# Designing an antibody Fv against a Vgr OB-fold protein

The target is a Gp5/Type VI secretion system Vgr protein OB-fold domain-containing protein from Microbacterium, possibly a single domain of it: MPLHRATVLDSADPLGLGRLSVDVPSVGVASIWALPVIPFGARRHRPPEPGTAVWIEFEEGDLSRPVVLGTIPTPE

The starting binder is an antibody Fv: VH: QVQLQQSGTELMRPGASVKISCKAFGYNVTDSAMNWMKQRPGQGLDWIGYILYYNDETTNNRKFKGKATLTVDRSSSTAYMELSSLTSEDSAVYYCARMLLSEVYFDYWGQGTLVTVSA VL: DIVLTQSPTYLAVSLGQRATISCRASESVSSSSSSYLHWYQQKPGQPPKLLIYRASNLESGIPARFSGSGSRTDFTLTINPVETDDVATYYCQQVRGRSFTFGSGTKLEIK

The site on the target combines strand residues, including Leu9, Asp10 and Ala30 through Trp33, with loop residues such as Pro14, Leu15, Arg19 and Asp62 through Arg65. Binder residues are marked HC for the heavy chain or LC for the light chain, and numbering is sequential along each chain.

Every structure and binding effect here is computed, not measured. Each candidate is built from the best design so far, called the reference, and compared with it. The first reference is the starting Fv, which the model cannot place on the target with confidence.

## CDR-H2 and the light-chain loops

With HC L52M, the binder likely ranks alongside the reference. Exchanging one hydrophobic CDR-H2 side chain for a more flexible one leaves the pose just as uncertain, so there are no dependable contacts to compare. HC Leu52 stays.

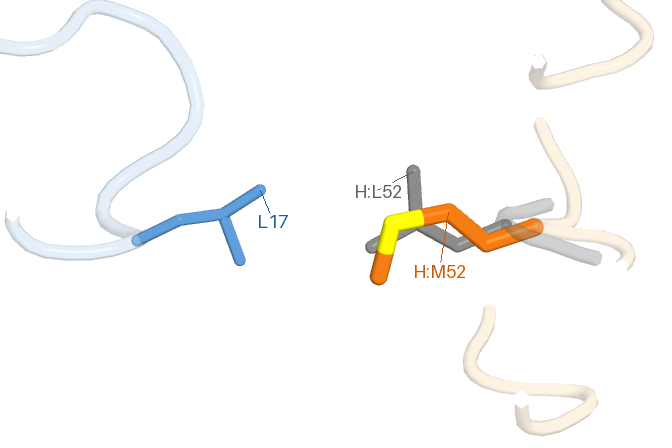
HC L52M near target Leu17, with the old side chain in gray, the new one in orange and target residues in blue. Only one of the repeated predictions is pictured each time, with dashes for its possible hydrogen bonds; the text follows the consensus of the predictions, so the two can differ.

The binder with LC S34L is predicted to outbind the reference. A credible pose now emerges, in which LC Leu34 of CDR-L1 rests against target Leu9 and Ser31. Leucine offers a nonpolar surface that serine lacks, and covering the target's leucine may help settle the Fv in one orientation. This candidate becomes the reference.

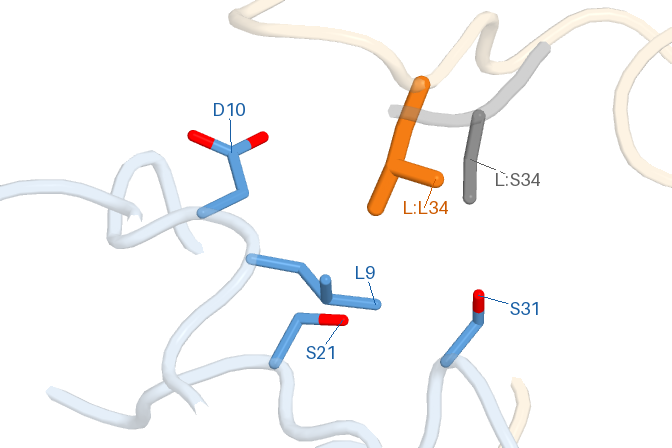
LC S34L with target Leu9, Asp10, Ser21 and Ser31.

By the model's reckoning, the LC F100W variant is a stronger binder than the reference. In CDR-L3, LC Phe100 only grazes target Leu15, whereas tryptophan lies against both Pro14 and Leu15. Its larger ring system probably covers more of this hydrophobic loop. LC Trp100 is carried forward along with LC Leu34.

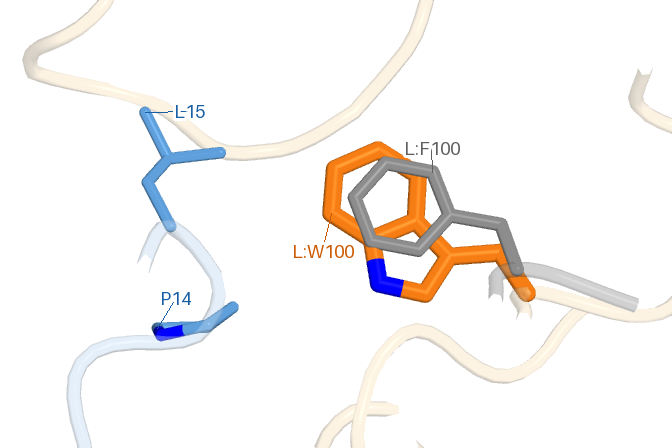
LC F100W with target Pro14 and Leu15.

## The CDR-H3 loop

Set against the reference, HC L101Y is weaker in the prediction. Leucine and tyrosine both hydrogen-bond to target Arg19 through their backbone, so the contacts do not explain the decline. Keeping a main-chain bond evidently does not make the side chain free to vary, and HC Leu101 stays.

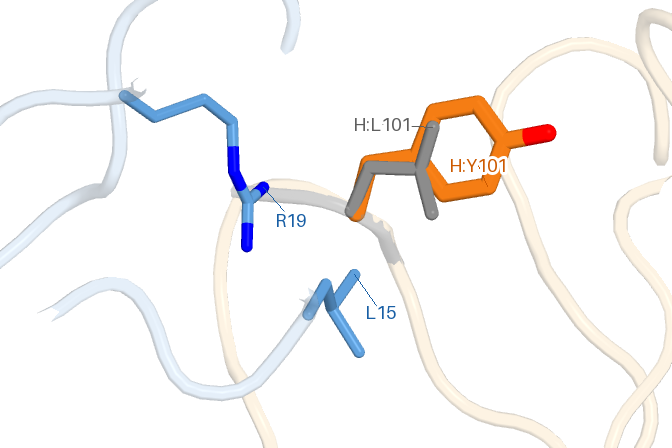
HC L101Y with target Leu15 and Arg19.

Per the model, HC V104G probably impairs recognition of the target severely. HC Val104 sits against target Pro14 and Trp33, and with glycine the complex no longer has a reliable pose. Glycine removes the side chain and frees the backbone, either of which could unsettle CDR-H3. The substitution is dropped.

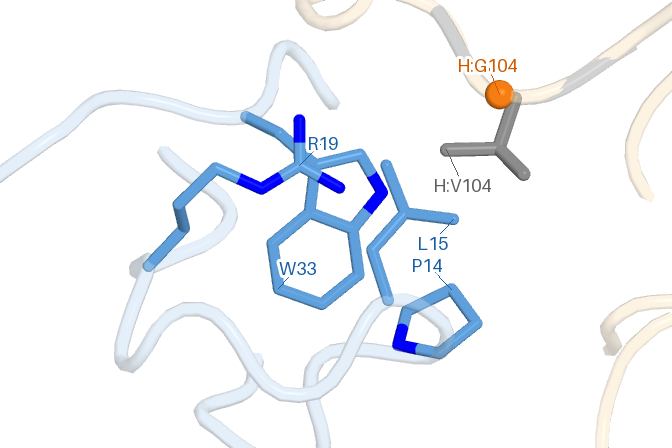
HC V104G with target Pro14, Leu15, Arg19 and Trp33.

With HC S102I, E103R and V104D together, the binder likely ranks far above the reference. HC Ile102 keeps the serine's backbone-to-backbone hydrogen bond with target Trp33 and its contacts with Ser64 and Pro66, while also reaching Ile32. HC Glu103 merely brushes target Ser31 and Ile32, but arginine hydrogen-bonds to the backbone of target Ala30. HC Asp104 stays against target Pro14 and meets Trp33 with a hydrogen bond in place of the valine's nonpolar contact.

Other loops adjust too. HC Asp31 gains a hydrogen bond to target Ser64, though it also comes near the like charge of target Asp62, and LC Leu34 now touches target Asp10. LC Arg54 gives up its snug contact with target Ser31 and its bond to that residue's backbone. Added hydrophobic coverage and new hydrogen bonds plausibly account for the gain, but no single substitution can take the credit. All three enter the reference.

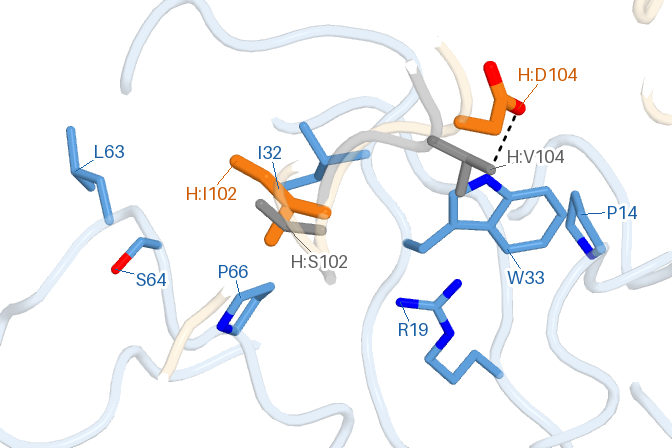
HC S102I and V104D with target Pro14, Arg19, Ile32, Trp33, Leu63, Ser64 and Pro66.

## Around target Asp10 and Pro14

The binder with LC V95I is expected to match the reference. Both branched side chains contact target Pro14 from CDR-L3. HC Asp104 and LC Tyr36 lose touch with that proline, and LC Leu34 with target Asp10, yet there is no clear net cost. The extra carbon brings no evident benefit either, so LC Val95 stays.

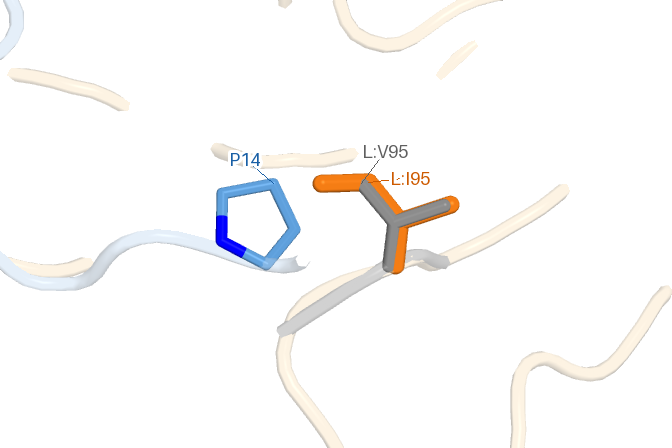
LC V95I with target Pro14.

By the model's reckoning, the LC S32G variant binds about as well as the reference. LC Ser32 hydrogen-bonds to the backbone of target Leu9 and lies against Asp10 and Pro50. Glycine instead uses its own backbone to bond with target Asp10, which may compensate. The serine seems dispensable, but the reference is unchanged.

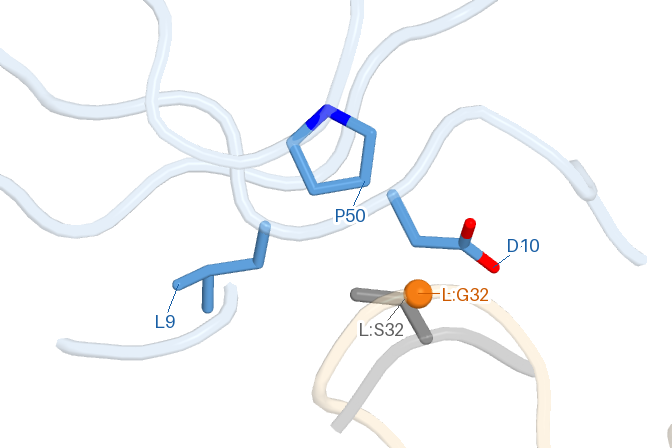
LC S32G with target Leu9, Asp10 and Pro50.

Compared with the reference, the combination of HC Y54S, HC D104S and LC S31N is predicted to be far weaker. In the reference, HC Tyr54 only skims target Leu17, HC Asp104 engages target Pro14 and Trp33, and LC Ser31 hydrogen-bonds to target Asp10. The candidate has no dependable pose and is discarded. The earlier result with glycine makes HC position 104 a suspect, although these three effects cannot be separated.

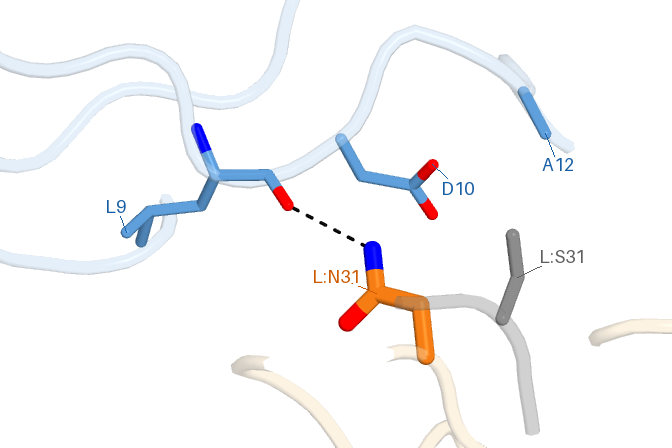
LC S31N with target Leu9, Asp10 and Ala12.

## CDR-L2 and the other contact loops

Per the model, LC R54T probably does serious harm to recognition of the target. LC Arg54 still makes a hydrogen bond to target Ser31 in the reference, while the much shorter threonine makes no lasting contact. HC Arg103 picks up a bond to the backbone of target Ser31, but the bonds from HC Asp31 to target Ser64 and from HC Asp104 to target Trp33 disappear, as does the contact between LC Leu34 and target Asp10. The arginine may therefore help position the whole Fv, and it is retained.

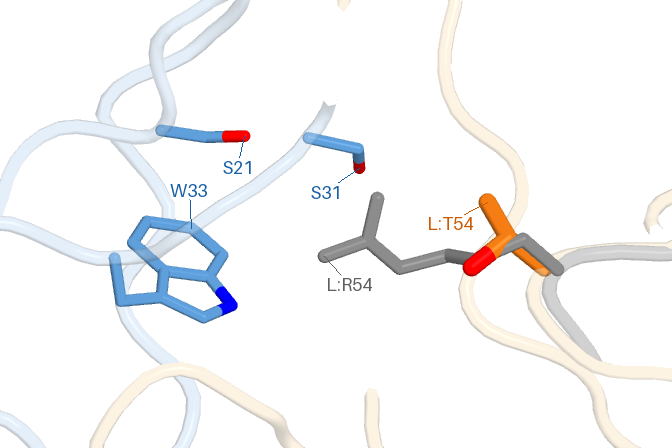
LC R54T with target Ser21, Ser31 and Trp33.

With HC R103F, LC Y36W and LC R54W, the binder likely ranks far below the reference. The original residues hydrogen-bond to the target's Ala30 backbone, Asp10 and Ser31, respectively, and LC Tyr36 also lies against target Ala12, Pro14 and Trp33. With the three new aromatics, the model cannot settle on a pose. Lost polar bonds and crowding are both plausible causes, and none of these substitutions is kept.

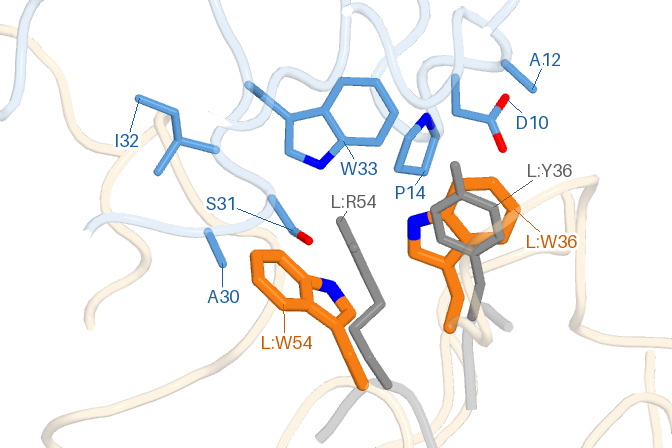
LC Y36W and R54W with target Asp10, Ala12, Pro14 and Ala30 through Trp33.

The binder with HC D56G is predicted to be on a par with the reference. Neither aspartate nor glycine at this CDR-H2 position touches the target consistently, which probably explains why removing the charge matters so little. HC Asp56 stays.

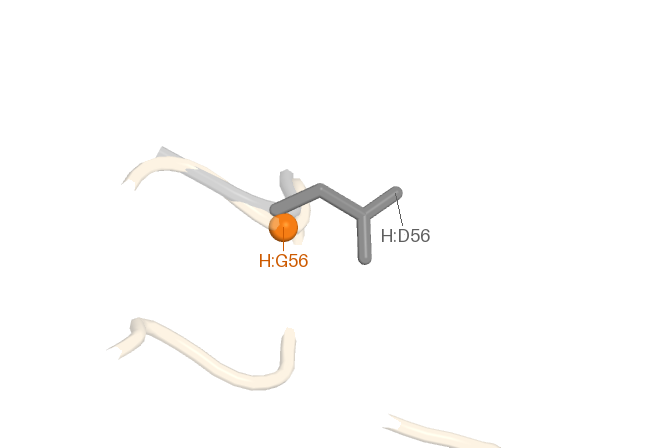
HC D56G, with no target residue close enough to be drawn.

By the model's reckoning, the variant with LC Y36W alone is a far weaker binder than the reference. Tryptophan still touches target Asp10 and Trp33, but it loses the tyrosine's hydrogen bond to Asp10 and its contacts with Ala12 and Pro14. HC Asp31 also lets go of target Ser64, HC Asp104 of target Pro14, and LC Ser32 of the target's Leu9 backbone. A larger ring without the hydroxyl appears to fit this CDR-L1 position poorly, so the tyrosine remains.

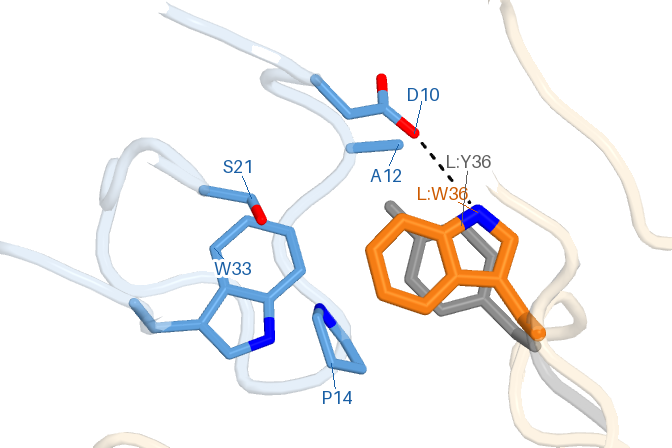
LC Y36W with target Asp10, Ala12, Pro14, Ser21 and Trp33.

## The interface near target Ser31 and Arg65

Next to the reference, the candidate with HC D31E, HC R103Y and LC S31T is modelled as weaker. In CDR-H1, HC Glu31 still touches target Arg65 and avoids the like charge of Asp62, but it lacks the aspartate's salt bridge to Arg65 and hydrogen bond to Ser64. HC Tyr103 leans on target Ile32 instead of bonding to the Ala30 backbone.

LC Thr31 keeps the hydrogen bond to target Asp10 and fits more closely against it, while LC Ser33 takes over the contacts of LC Ser32. The lost heavy-chain polar interactions are a reasonable explanation, though no substitution is isolated. The reference stands.

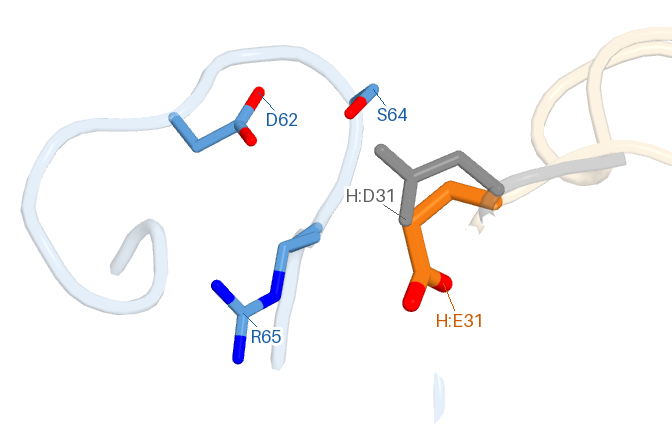
HC D31E with target Asp62, Ser64 and Arg65.

Per the model, HC R103K probably leaves recognition of the target intact. Lysine gives up the hydrogen bond to the target's Ala30 backbone and makes only glancing contact with Ala30, Ile32 and Trp33. That bond thus seems optional, and the shared length or positive charge may matter more. With no gain, HC Arg103 stays.

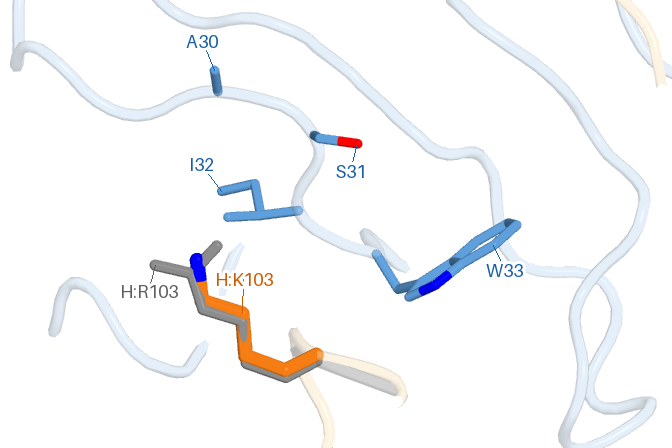
HC R103K with target Ala30, Ser31, Ile32 and Trp33.

With LC R54I, the binder likely ranks far below the reference. Isoleucine cannot make the arginine's hydrogen bond and hardly reaches target Ser31. LC Tyr53 and LC Asn57 come to rest on target Ala30, while HC Arg103 loses its bond there and HC Asp31 moves away from target Ser64 and Asp62. Together with the threonine result, this suggests a need for a long hydrogen-bond donor. The substitution is dropped.

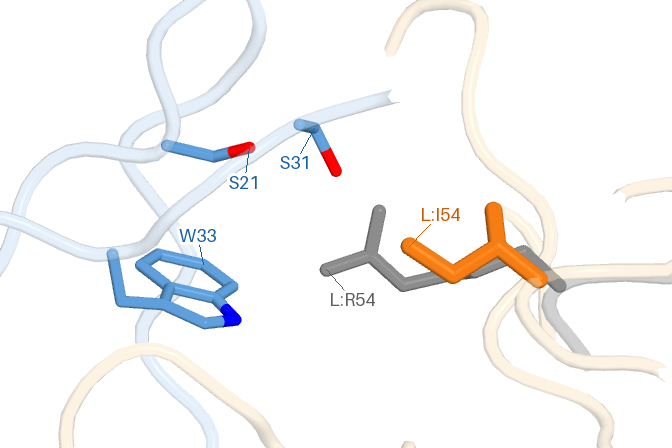
LC R54I with target Ser21, Ser31 and Trp33.

## The target loop from Ala12 to Leu15

The binder with HC M99S is expected to underperform the reference. HC Met99 of CDR-H3 lies against target Leu15, whereas serine makes no sustained contact, and LC Tyr36 also loses touch with target Pro14. A small polar side chain probably leaves this hydrophobic loop less well covered, so the methionine stays.

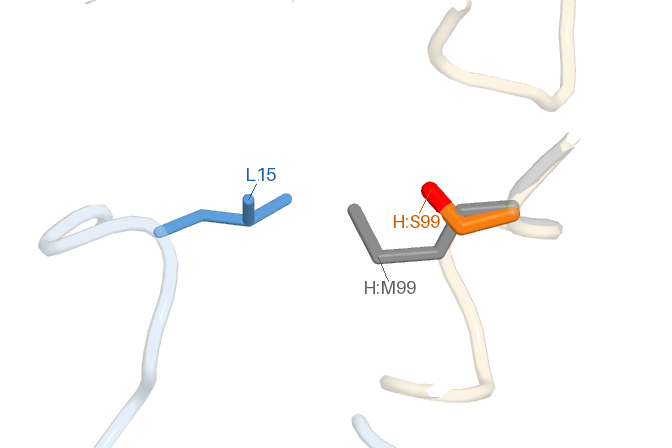
HC M99S with target Leu15.

By the model's reckoning, the LC Y36L variant is a much weaker binder than the reference. Leucine loses the hydrogen bond to target Asp10 and only brushes Ala12, Pro14 and Trp33. LC Arg54 regains its earlier contacts with target Ser31, but HC Asp104 loses target Pro14, and LC Ser32 loses its bond to target Leu9 and its contact with Asp10. Since larger and smaller replacements both fare badly, tyrosine's particular pairing of ring and hydroxyl seems to be what fits. It is retained.

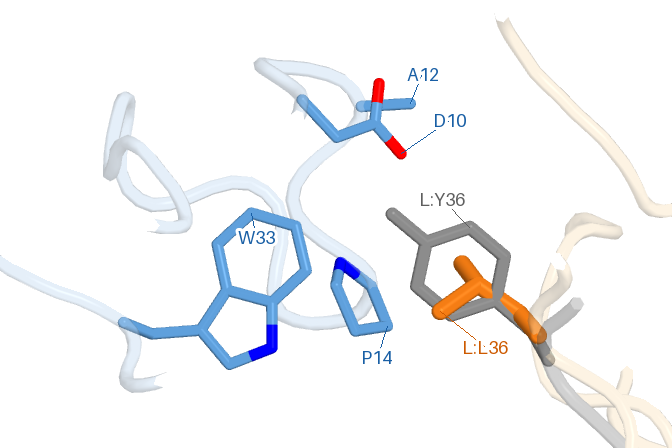
LC Y36L with target Asp10, Ala12, Pro14 and Trp33.

## What this target asks of a binder

The best design overall carries LC S34L and F100W with HC S102I, E103R and V104D. It has a confidently modelled interface and is predicted to bind far better than the starting Fv.

Its sequence is: VH: QVQLQQSGTELMRPGASVKISCKAFGYNVTDSAMNWMKQRPGQGLDWIGYILYYNDETTNNRKFKGKATLTVDRSSSTAYMELSSLTSEDSAVYYCARMLLIRDYFDYWGQGTLVTVSA VL: DIVLTQSPTYLAVSLGQRATISCRASESVSSSSLSYLHWYQQKPGQPPKLLIYRASNLESGIPARFSGSGSRTDFTLTINPVETDDVATYYCQQVRGRSWTFGSGTKLEIK

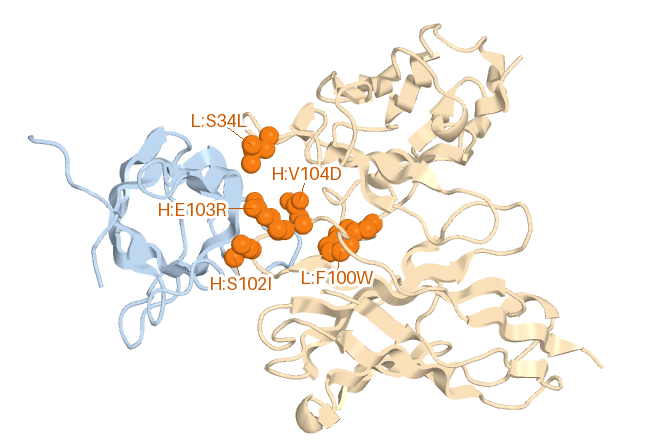
The final complex, with the target in pale blue, the binder in pale orange and side chains that differ from the start as orange spheres.

The predictions favor substantial nonpolar side chains over the target's exposed hydrophobic residues. LC Leu34 covers target Leu9, LC Trp100 covers target Pro14 and Leu15, and HC Met99 adds to the contact with target Leu15. In CDR-H3 they favor HC Ile102, Arg103 and Asp104 as a set, giving a hydrophobic contact with target Ile32 and Pro66 and two hydrogen bonds to target Trp33. Lysine serves about equally well at HC position 103.

They also favor specific polar partners, above all LC Tyr36 for target Asp10 and LC Arg54 for target Ser31. HC Asp31, which engages target Ser64 and Arg65, looks worth keeping, although it is only ever changed alongside other residues. LC positions 32 and 95 and HC position 56 tolerate the substitutions tried there.

The predictions argue against replacing LC Tyr36 or LC Arg54, shrinking HC Met99, putting tyrosine at HC position 101, or putting glycine at HC position 104. They favor added bulk where it covers a hydrophobic part of the target, provided the key hydrogen bonds stay in place.